Design review of a minibinder against MsrA

The target is peptide methionine sulfoxide reductase MsrA.

Target sequence: MKQATFAAGCFWGVEHAFRQVNGVTDVAVGYTGGTTPDPNYKDVCSSDTGHAEAALVSFDPDVISYEELLDVFWSVHDPSQLNRQGPDVGSQYRSAVFVHDEEQEKAALASKQRLEDKGLKIVTEITKADTFGRAEEYHQRYIEKNRR

Starting binder sequence: QEDPFEWFIKLAESKGLTKEEYRFVYYYYGPEIMKRKGKKGFPFSLNPSEEEYEEQKEMFEEMIEEYLKDKQ

Structure prediction before any mutation:
């Protein structure tokens, strides 16, 4: 099992998308990429924590590649929107890839470059993963719990 | 041309949706309608062409109406 961390706006939608992917074995939503310890939803939404809303994706590399997960990441949001995604405005909704090792960093940079070579404007931050702060249980599997 | 997401929010609020509701509509019904139409790519641009803007508005209307129907 390997892990990948993606931020692409509200983590409700990001989790929902990745949970539907064959080879993804688990998804947790949370906060990462900021400076404050022990982040929570209230503080991330109301103050300057630097954290992004993110999904921590567990996957089986024998079933799906990290590069294929990157393709999913690009397909679920508009990576040209700076510090927002759709109706959600704020740096916590930014597009970002938090890479867990040099292999992921190389793949993410190459993937971003291929989109830019096609003329797409990509503002996505690619940076090293750090501590992932799991969000409140209310936010886990939100879409699945609230759809009818 | 108005911000298409502000247009969406105003439409949703005019139908009585709360913030949590229109965010759920955006993140769940948006992708679901795209799948049903067989469309590829992410449809909601911040800076759409005029044709794309009208298509986005039609899709936002459909998303909200589908949610309201399911809510009944």
């Amino acid at each position: 099992m390997k892990q990948a961390t993606f931020a692409a706006g509200c983590f409700w939608g990001v989790e929902h998308a990745f949970r539907q992917v064959n080879g993804v074995t688990d998804v947790a939503v949370g906060y990462t990429g900021g400076t404050t310890p022990d982040p929570n939803y209230k503080d991330v939404c109301s103050s300057d924590t630097g954290h992004a809303e993110a999904a921590l994706v567990s996957f089986d590399p024998d079933v799906i590649s990290y590069e294929e997960l990157l393709d999913v990441f690009w397909s679920v949001h508009d990576p040209s929107q700076l510090n927002r995604q759709g109706p959600d405005v704020g740096s916590q909704y930014r597009s970002a890839v938090f890479v867990h090792d040099e292999e992921q960093e190389k793949a993410a940079l190459a993937s971003k470059q291929r989109l830019e070579d096609k003329g797409l404007k990509i503002v996505t931050e690619i940076t090293k993963a750090d501590t992932f702060g799991r969000a409140e249980e209310y936010h886990q599997r939100y879409i699945e719990k609230n759809r009818r | 041309q108005e911000d298409p997401f502000e247009w969406f929010i105003k439409l949703a609020e005019s139908k009585g949706l709360t913030k949590e509701e229109y965010r759920f509509v955006y993140y769940y019904y948006g992708p679901e309608i795209m799948k049903r139409k067989g469309k590829k790519g992410f449809p909601f641009s911040l800076n759409p062409s005029e044709e794309e803007y009208e298509e986005q508005k039609e899709m936002f209307e459909e998303m909200i109406e589908e949610y309201l129907k399911d809510k009944q």

All structures and outcomes described here are computed predictions, and none comes from a laboratory measurement.

The first variant puts tryptophan in place of the binder's Tyr26 and glycine in place of Pro43, and there is reason to expect weaker binding than with the starting design. In helix 2, Trp26 rests on the target's Gly86 and Pro87 just as tyrosine does. In the loop, Gly43 only grazes the target's His77 and Asp78, while proline has no stable contact. A bulkier ring or a looser loop could be responsible, but the two cannot be separated.

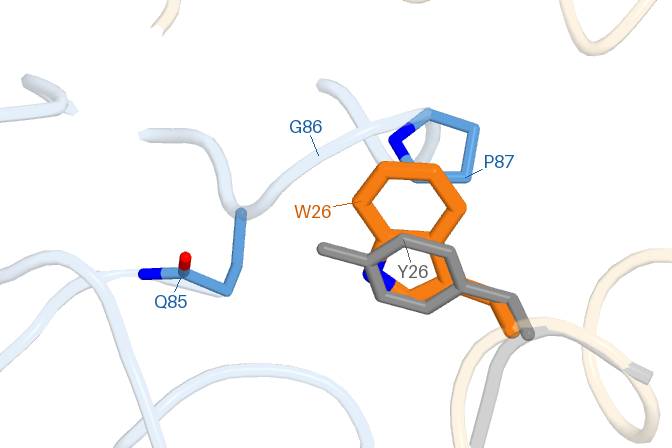
Tryptophan in place of Tyr26, with the old side chain in gray, the new one in orange and the target's Gln85, Gly86 and Pro87 in blue. In every panel, a dashed line is a polar contact in that particular model; only those that persist from model to model count as bonds in the text.

With asparagine in place of the binder's Gly41, binding is expected to stay level with the starting design, which remains the current lead. Neither residue has a lasting contact with the target from this loop position. Nearby, the binder's Pro43 takes over the target's His77 and Asp78 from Phe42, apparently an even exchange.

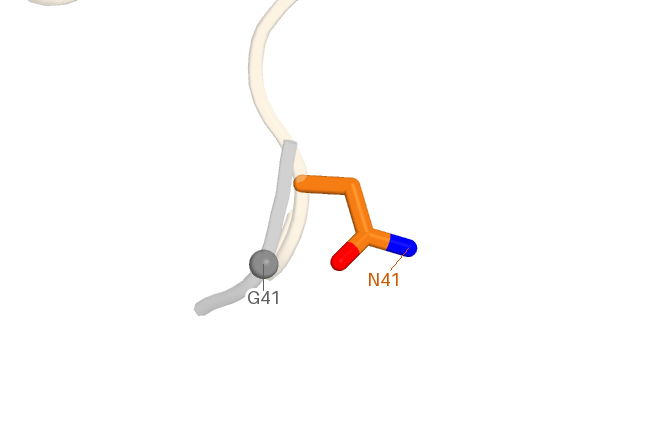
Asparagine in place of Gly41, with no target residue near enough to draw.

Computationally, a binder with phenylalanine in place of Ile9 and tyrosine in place of Glu20 binds far less favorably than the current lead. Ile9, in helix 1, lies against the target's Pro87. Glu20, in helix 2, packs against the target's Trp12 and Tyr142 and hydrogen bonds to Tyr138 and Tyr142. Neither new ring keeps a stable contact, so either or both may fit poorly.

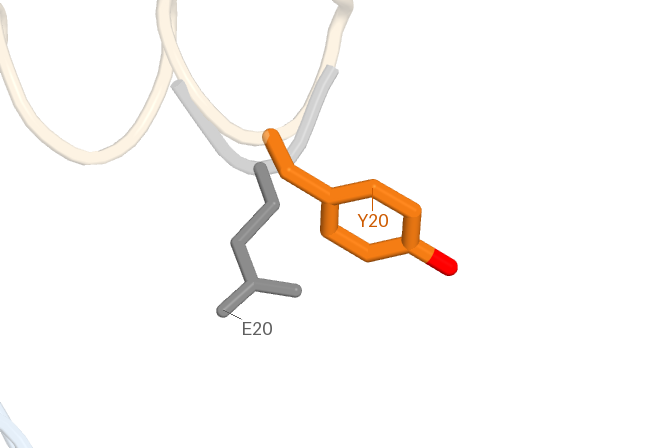
Tyrosine in place of Glu20, with the old binder overlaid on the new pose and no target residue near enough to draw.

With aspartate in place of the binder's Glu20 and alanine in place of Phe42, predicted affinity holds about steady. The shorter acid still touches the target's Trp12 but no longer bonds to the tyrosines. Ala42 gives up the phenyl ring's contacts with target residues Val76, His77 and Asp78, though the binder's Pro43 picks up the last two. Neither the hydrogen bonds nor the ring seems indispensable in this combination.

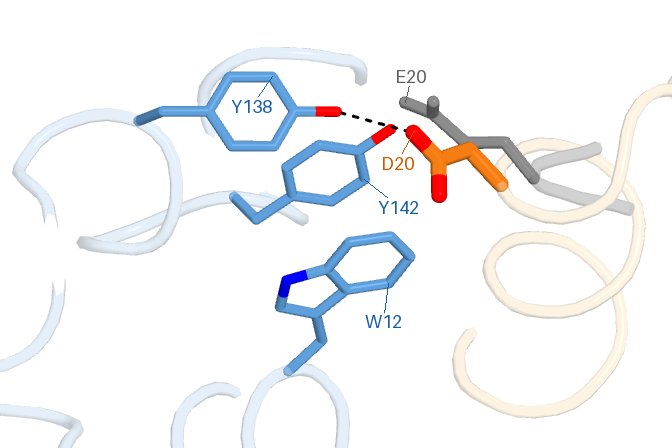
Aspartate in place of Glu20, beside the target's Trp12, Tyr138 and Tyr142.

Valine in place of the binder's Phe5, together with methionine in place of Glu20, is expected to make binding much weaker. Val5, in helix 1, keeps the contacts with the target's Gly86 and Pro87, but with a smaller side chain. Met20 retains only the target's Trp12 and carries no charge. Either change could account for the drop.

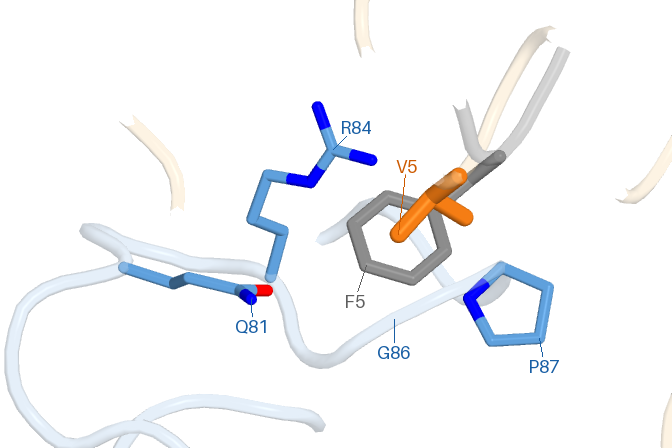
Valine in place of Phe5, near the target's Gln81, Arg84, Gly86 and Pro87.

When histidine in place of the binder's Glu20 is the only change, binding is expected to decrease relative to the current lead. Histidine keeps the target's Trp12 but loses Tyr138 and Tyr142. Aspartate loses the same contacts in a variant that holds level, so the acidic group itself may matter.

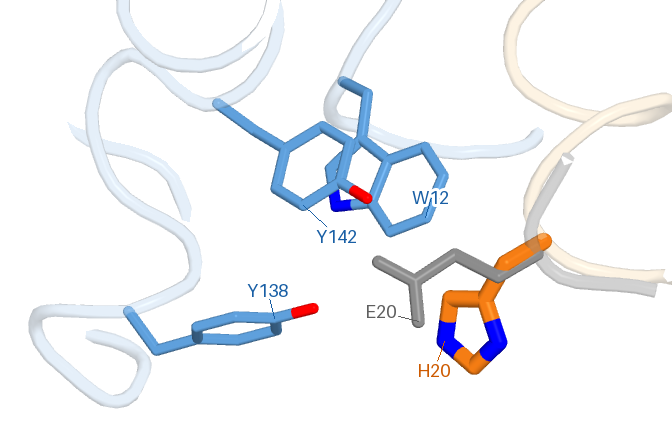
Histidine in place of Glu20, beside the target's Trp12, Tyr138 and Tyr142.

The binder carrying proline in place of Glu20 is computed to bind less favorably than the current lead. Proline holds none of glutamate's contacts, even with the target's Trp12. It has neither the acidic group nor the reach, which probably explains the loss.

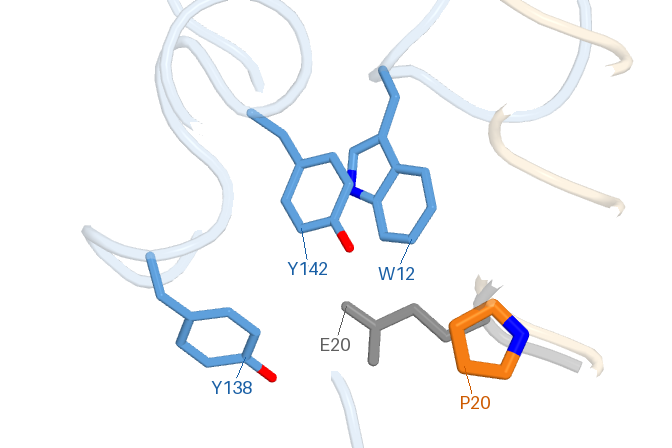
Proline in place of Glu20, shown with the target's Trp12, Tyr138 and Tyr142.

With glutamate in place of the binder's Asp3 and alanine in place of Pro43, predicted affinity rises, and this variant becomes the current lead. Glu3, in the loop before helix 1, preserves the salt bridge to the target's Arg84. Ala43 settles against the target's His77 and Asp78, which the binder's Phe42 leaves as it gains a backbone-to-backbone hydrogen bond with the target's Ser75. Removing proline may let the loop seat better, although the longer acid could also contribute.

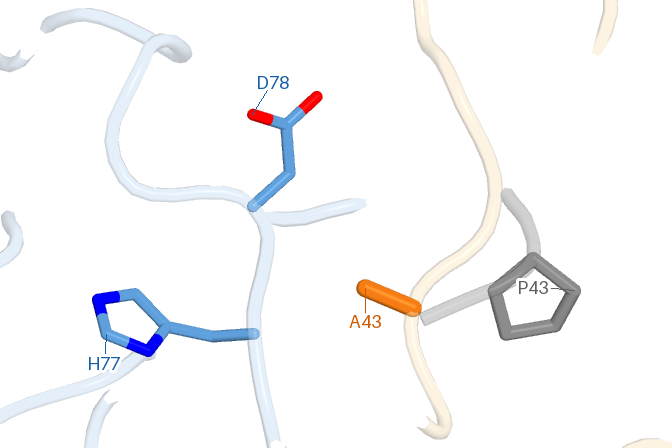
Alanine in place of Pro43, beside the target's His77 and Asp78, with the old binder overlaid on the new pose.

There is reason to expect that glutamate in place of the binder's Phe24 makes binding much weaker. From helix 2, the phenyl ring packs against the target's Tyr142, Ile143, Asn146 and Arg147, whereas glutamate merely brushes Tyr142 and Asn146. This patch appears to need a broad nonpolar surface, and no salt bridge to Arg147 forms to compensate.

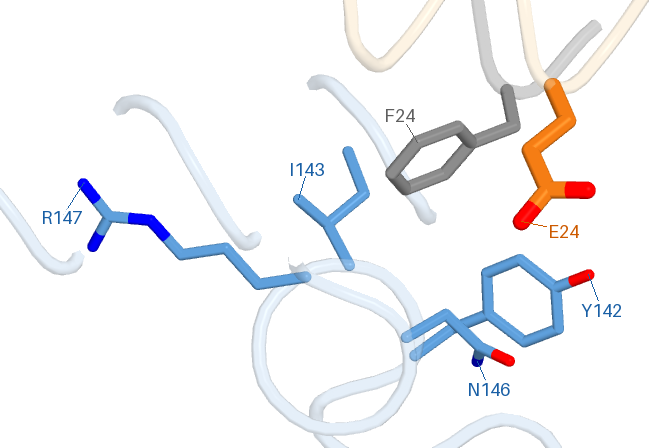
Glutamate in place of Phe24, near the target's Tyr142, Ile143, Asn146 and Arg147.

Asparagine in place of the binder's Gly41 returns, now alongside Glu3 and Ala43, and binding is expected to increase, making this the current lead. Glycine only skims the target's Ser75, while asparagine hydrogen bonds to the backbone of the target's Trp74 and His77. The same change is neutral in the starting design, so its value probably depends on how the loop sits.

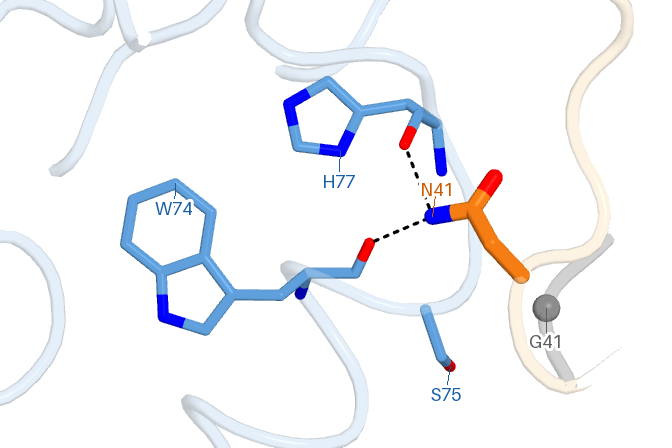
Asparagine in place of Gly41, beside the target's Trp74, Ser75 and His77.

Computationally, arginine in place of the binder's Ala43 compares favorably with the current lead, and it is carried forward. Arginine keeps alanine's packing against the target's His77 and Asp78, extends it to Pro79, and hydrogen bonds to the backbone of Trp74 and His77. The binder's Asn41 gives up its own bond to Trp74. A long side chain tipped with hydrogen bond donors seems well suited to these backbone carbonyls.

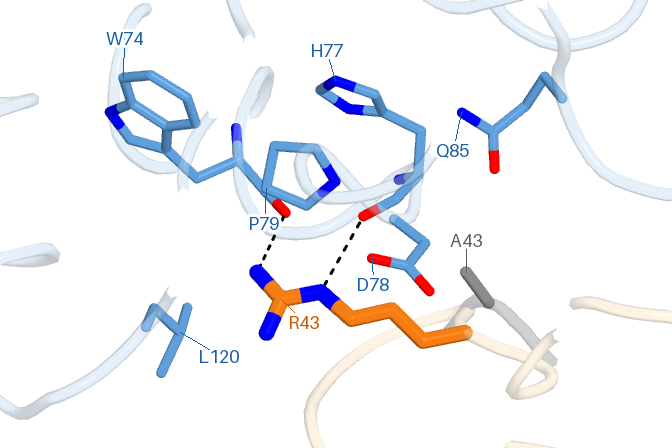
Arginine in place of Ala43, among the target's Trp74, His77, Asp78, Pro79, Gln85 and Leu120.

With lysine in place of the binder's Asn41, predicted affinity is about unchanged, and the current lead keeps asparagine. Both residues simply rest against the target's Ser75. With the binder's Arg43 supplying the hydrogen bonds to the target backbone, position 41 appears to matter less.

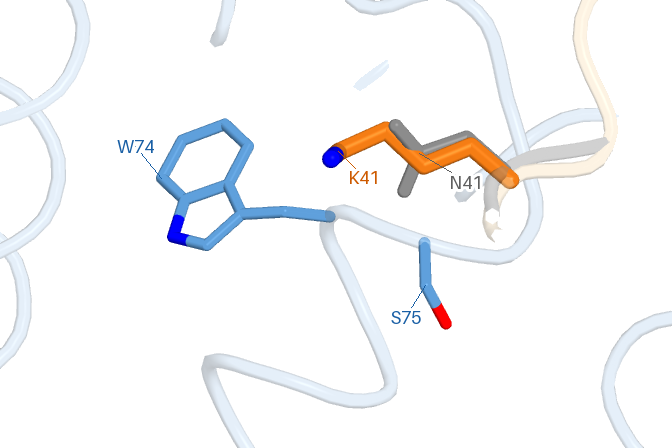
Lysine in place of Asn41, beside the target's Trp74 and Ser75.

Proline in place of the binder's Arg43 is expected to weaken binding sharply. It still touches the target's His77 and Asp78, but the hydrogen bonds to Trp74 and His77 and the contact with Pro79 disappear. The binder's Phe44 also loses its backbone hydrogen bond to the target's Gln81. Proline lacks donors and constrains the loop, and both may count against it.

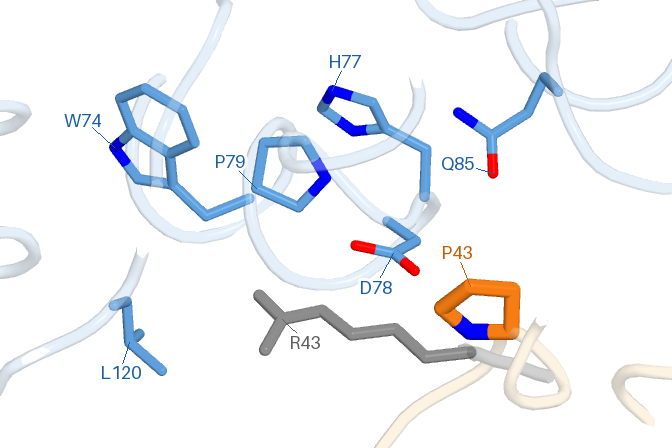
Proline in place of Arg43, shown with the target's Trp74, His77, Asp78, Pro79, Gln85 and Leu120.

Once tyrosine is in place of the binder's Glu3, binding is expected to fall below that of the current lead. Tyrosine packs against the target's Arg84 and hydrogen bonds to it, but cannot form the salt bridge. Charge pairing seems more valuable here than added surface.

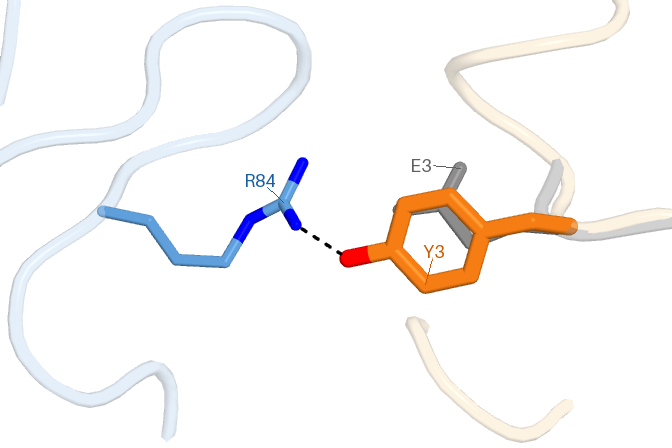
Tyrosine in place of Glu3, beside the target's Arg84.

The binder carrying glutamate in place of Phe5 is computed to bind far less favorably than the current lead. Glutamate keeps the target's Gly86 and hydrogen bonds to Gln81, but loses Pro87 and brings a negative charge close to Asp78. The binder's Glu3 also loses its salt bridge. Repulsion and lost nonpolar packing likely outweigh the new bond.

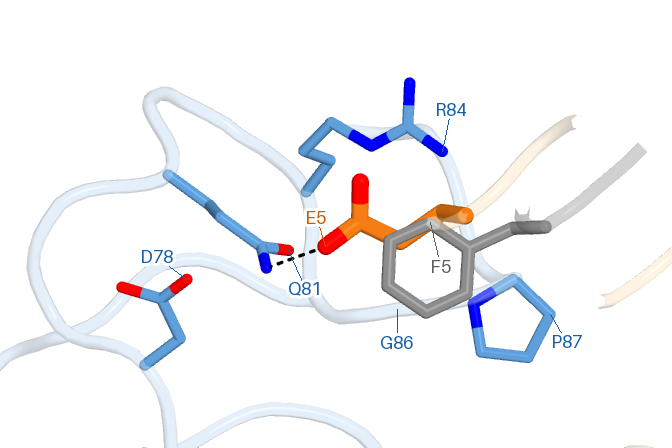
Glutamate in place of Phe5, near the target's Asp78, Gln81, Arg84, Gly86 and Pro87.

With valine in place of the binder's Tyr26, predicted affinity falls steeply. Valine loses the ring's contacts with the target's Gly86 and Pro87, presumably because it is too short. The effect spreads along helix 2, where the binder's Arg23 loses its hydrogen bond to the target's Tyr41 and its packing against Asp88, and Phe24 leaves the target's Tyr142.

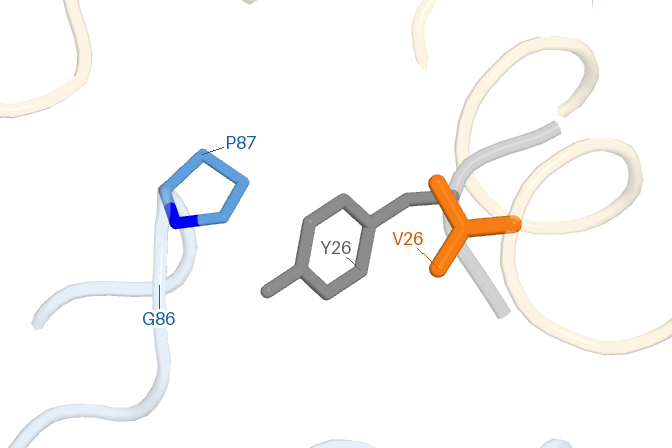
Valine in place of Tyr26, shown with the target's Gly86 and Pro87.

The best design overall has glutamate in place of Asp3, asparagine in place of Gly41 and arginine in place of Pro43. It is predicted to bind far better than the starting design, and its interface is modelled with confidence.

Final binder sequence: QEEPFEWFIKLAESKGLTKEEYRFVYYYYGPEIMKRKGKKNFRFSLNPSEEEYEEQKEMFEEMIEEYLKDKQ

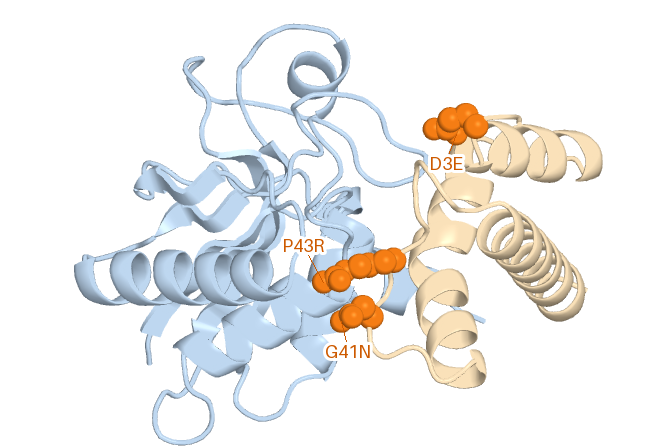
The whole final complex, with the target in pale blue, the binder in pale orange and the side chains that differ from the start as orange spheres.

The predictions favor a binder that covers the target's Gly86 and Pro87 with nonpolar side chains, here Phe5, Ile9 and Tyr26, and sets Phe24 against the target's Tyr142 to Arg147 patch. They favor acids at binder position 3, opposite the target's Arg84, and at position 20, beside the target's Trp12. In the binder's loop they favor arginine at 43, bonding to the backbone of the target's Trp74 and His77, with asparagine or lysine at 41. The binder's Arg23 and Tyr27 engage the target's Asp88, and Tyr28 rests on its His16, Ile143 and Arg147, but these three binder residues are never varied.

The predictions argue against glutamate at binder positions 5 and 24, a short side chain such as valine at 26, proline at 43, and giving up the acid at 3 or 20. Tryptophan at 26, phenylalanine at 9, valine at 5 and glycine at 43 appear only in paired changes that are predicted to weaken binding, so their individual effects remain open.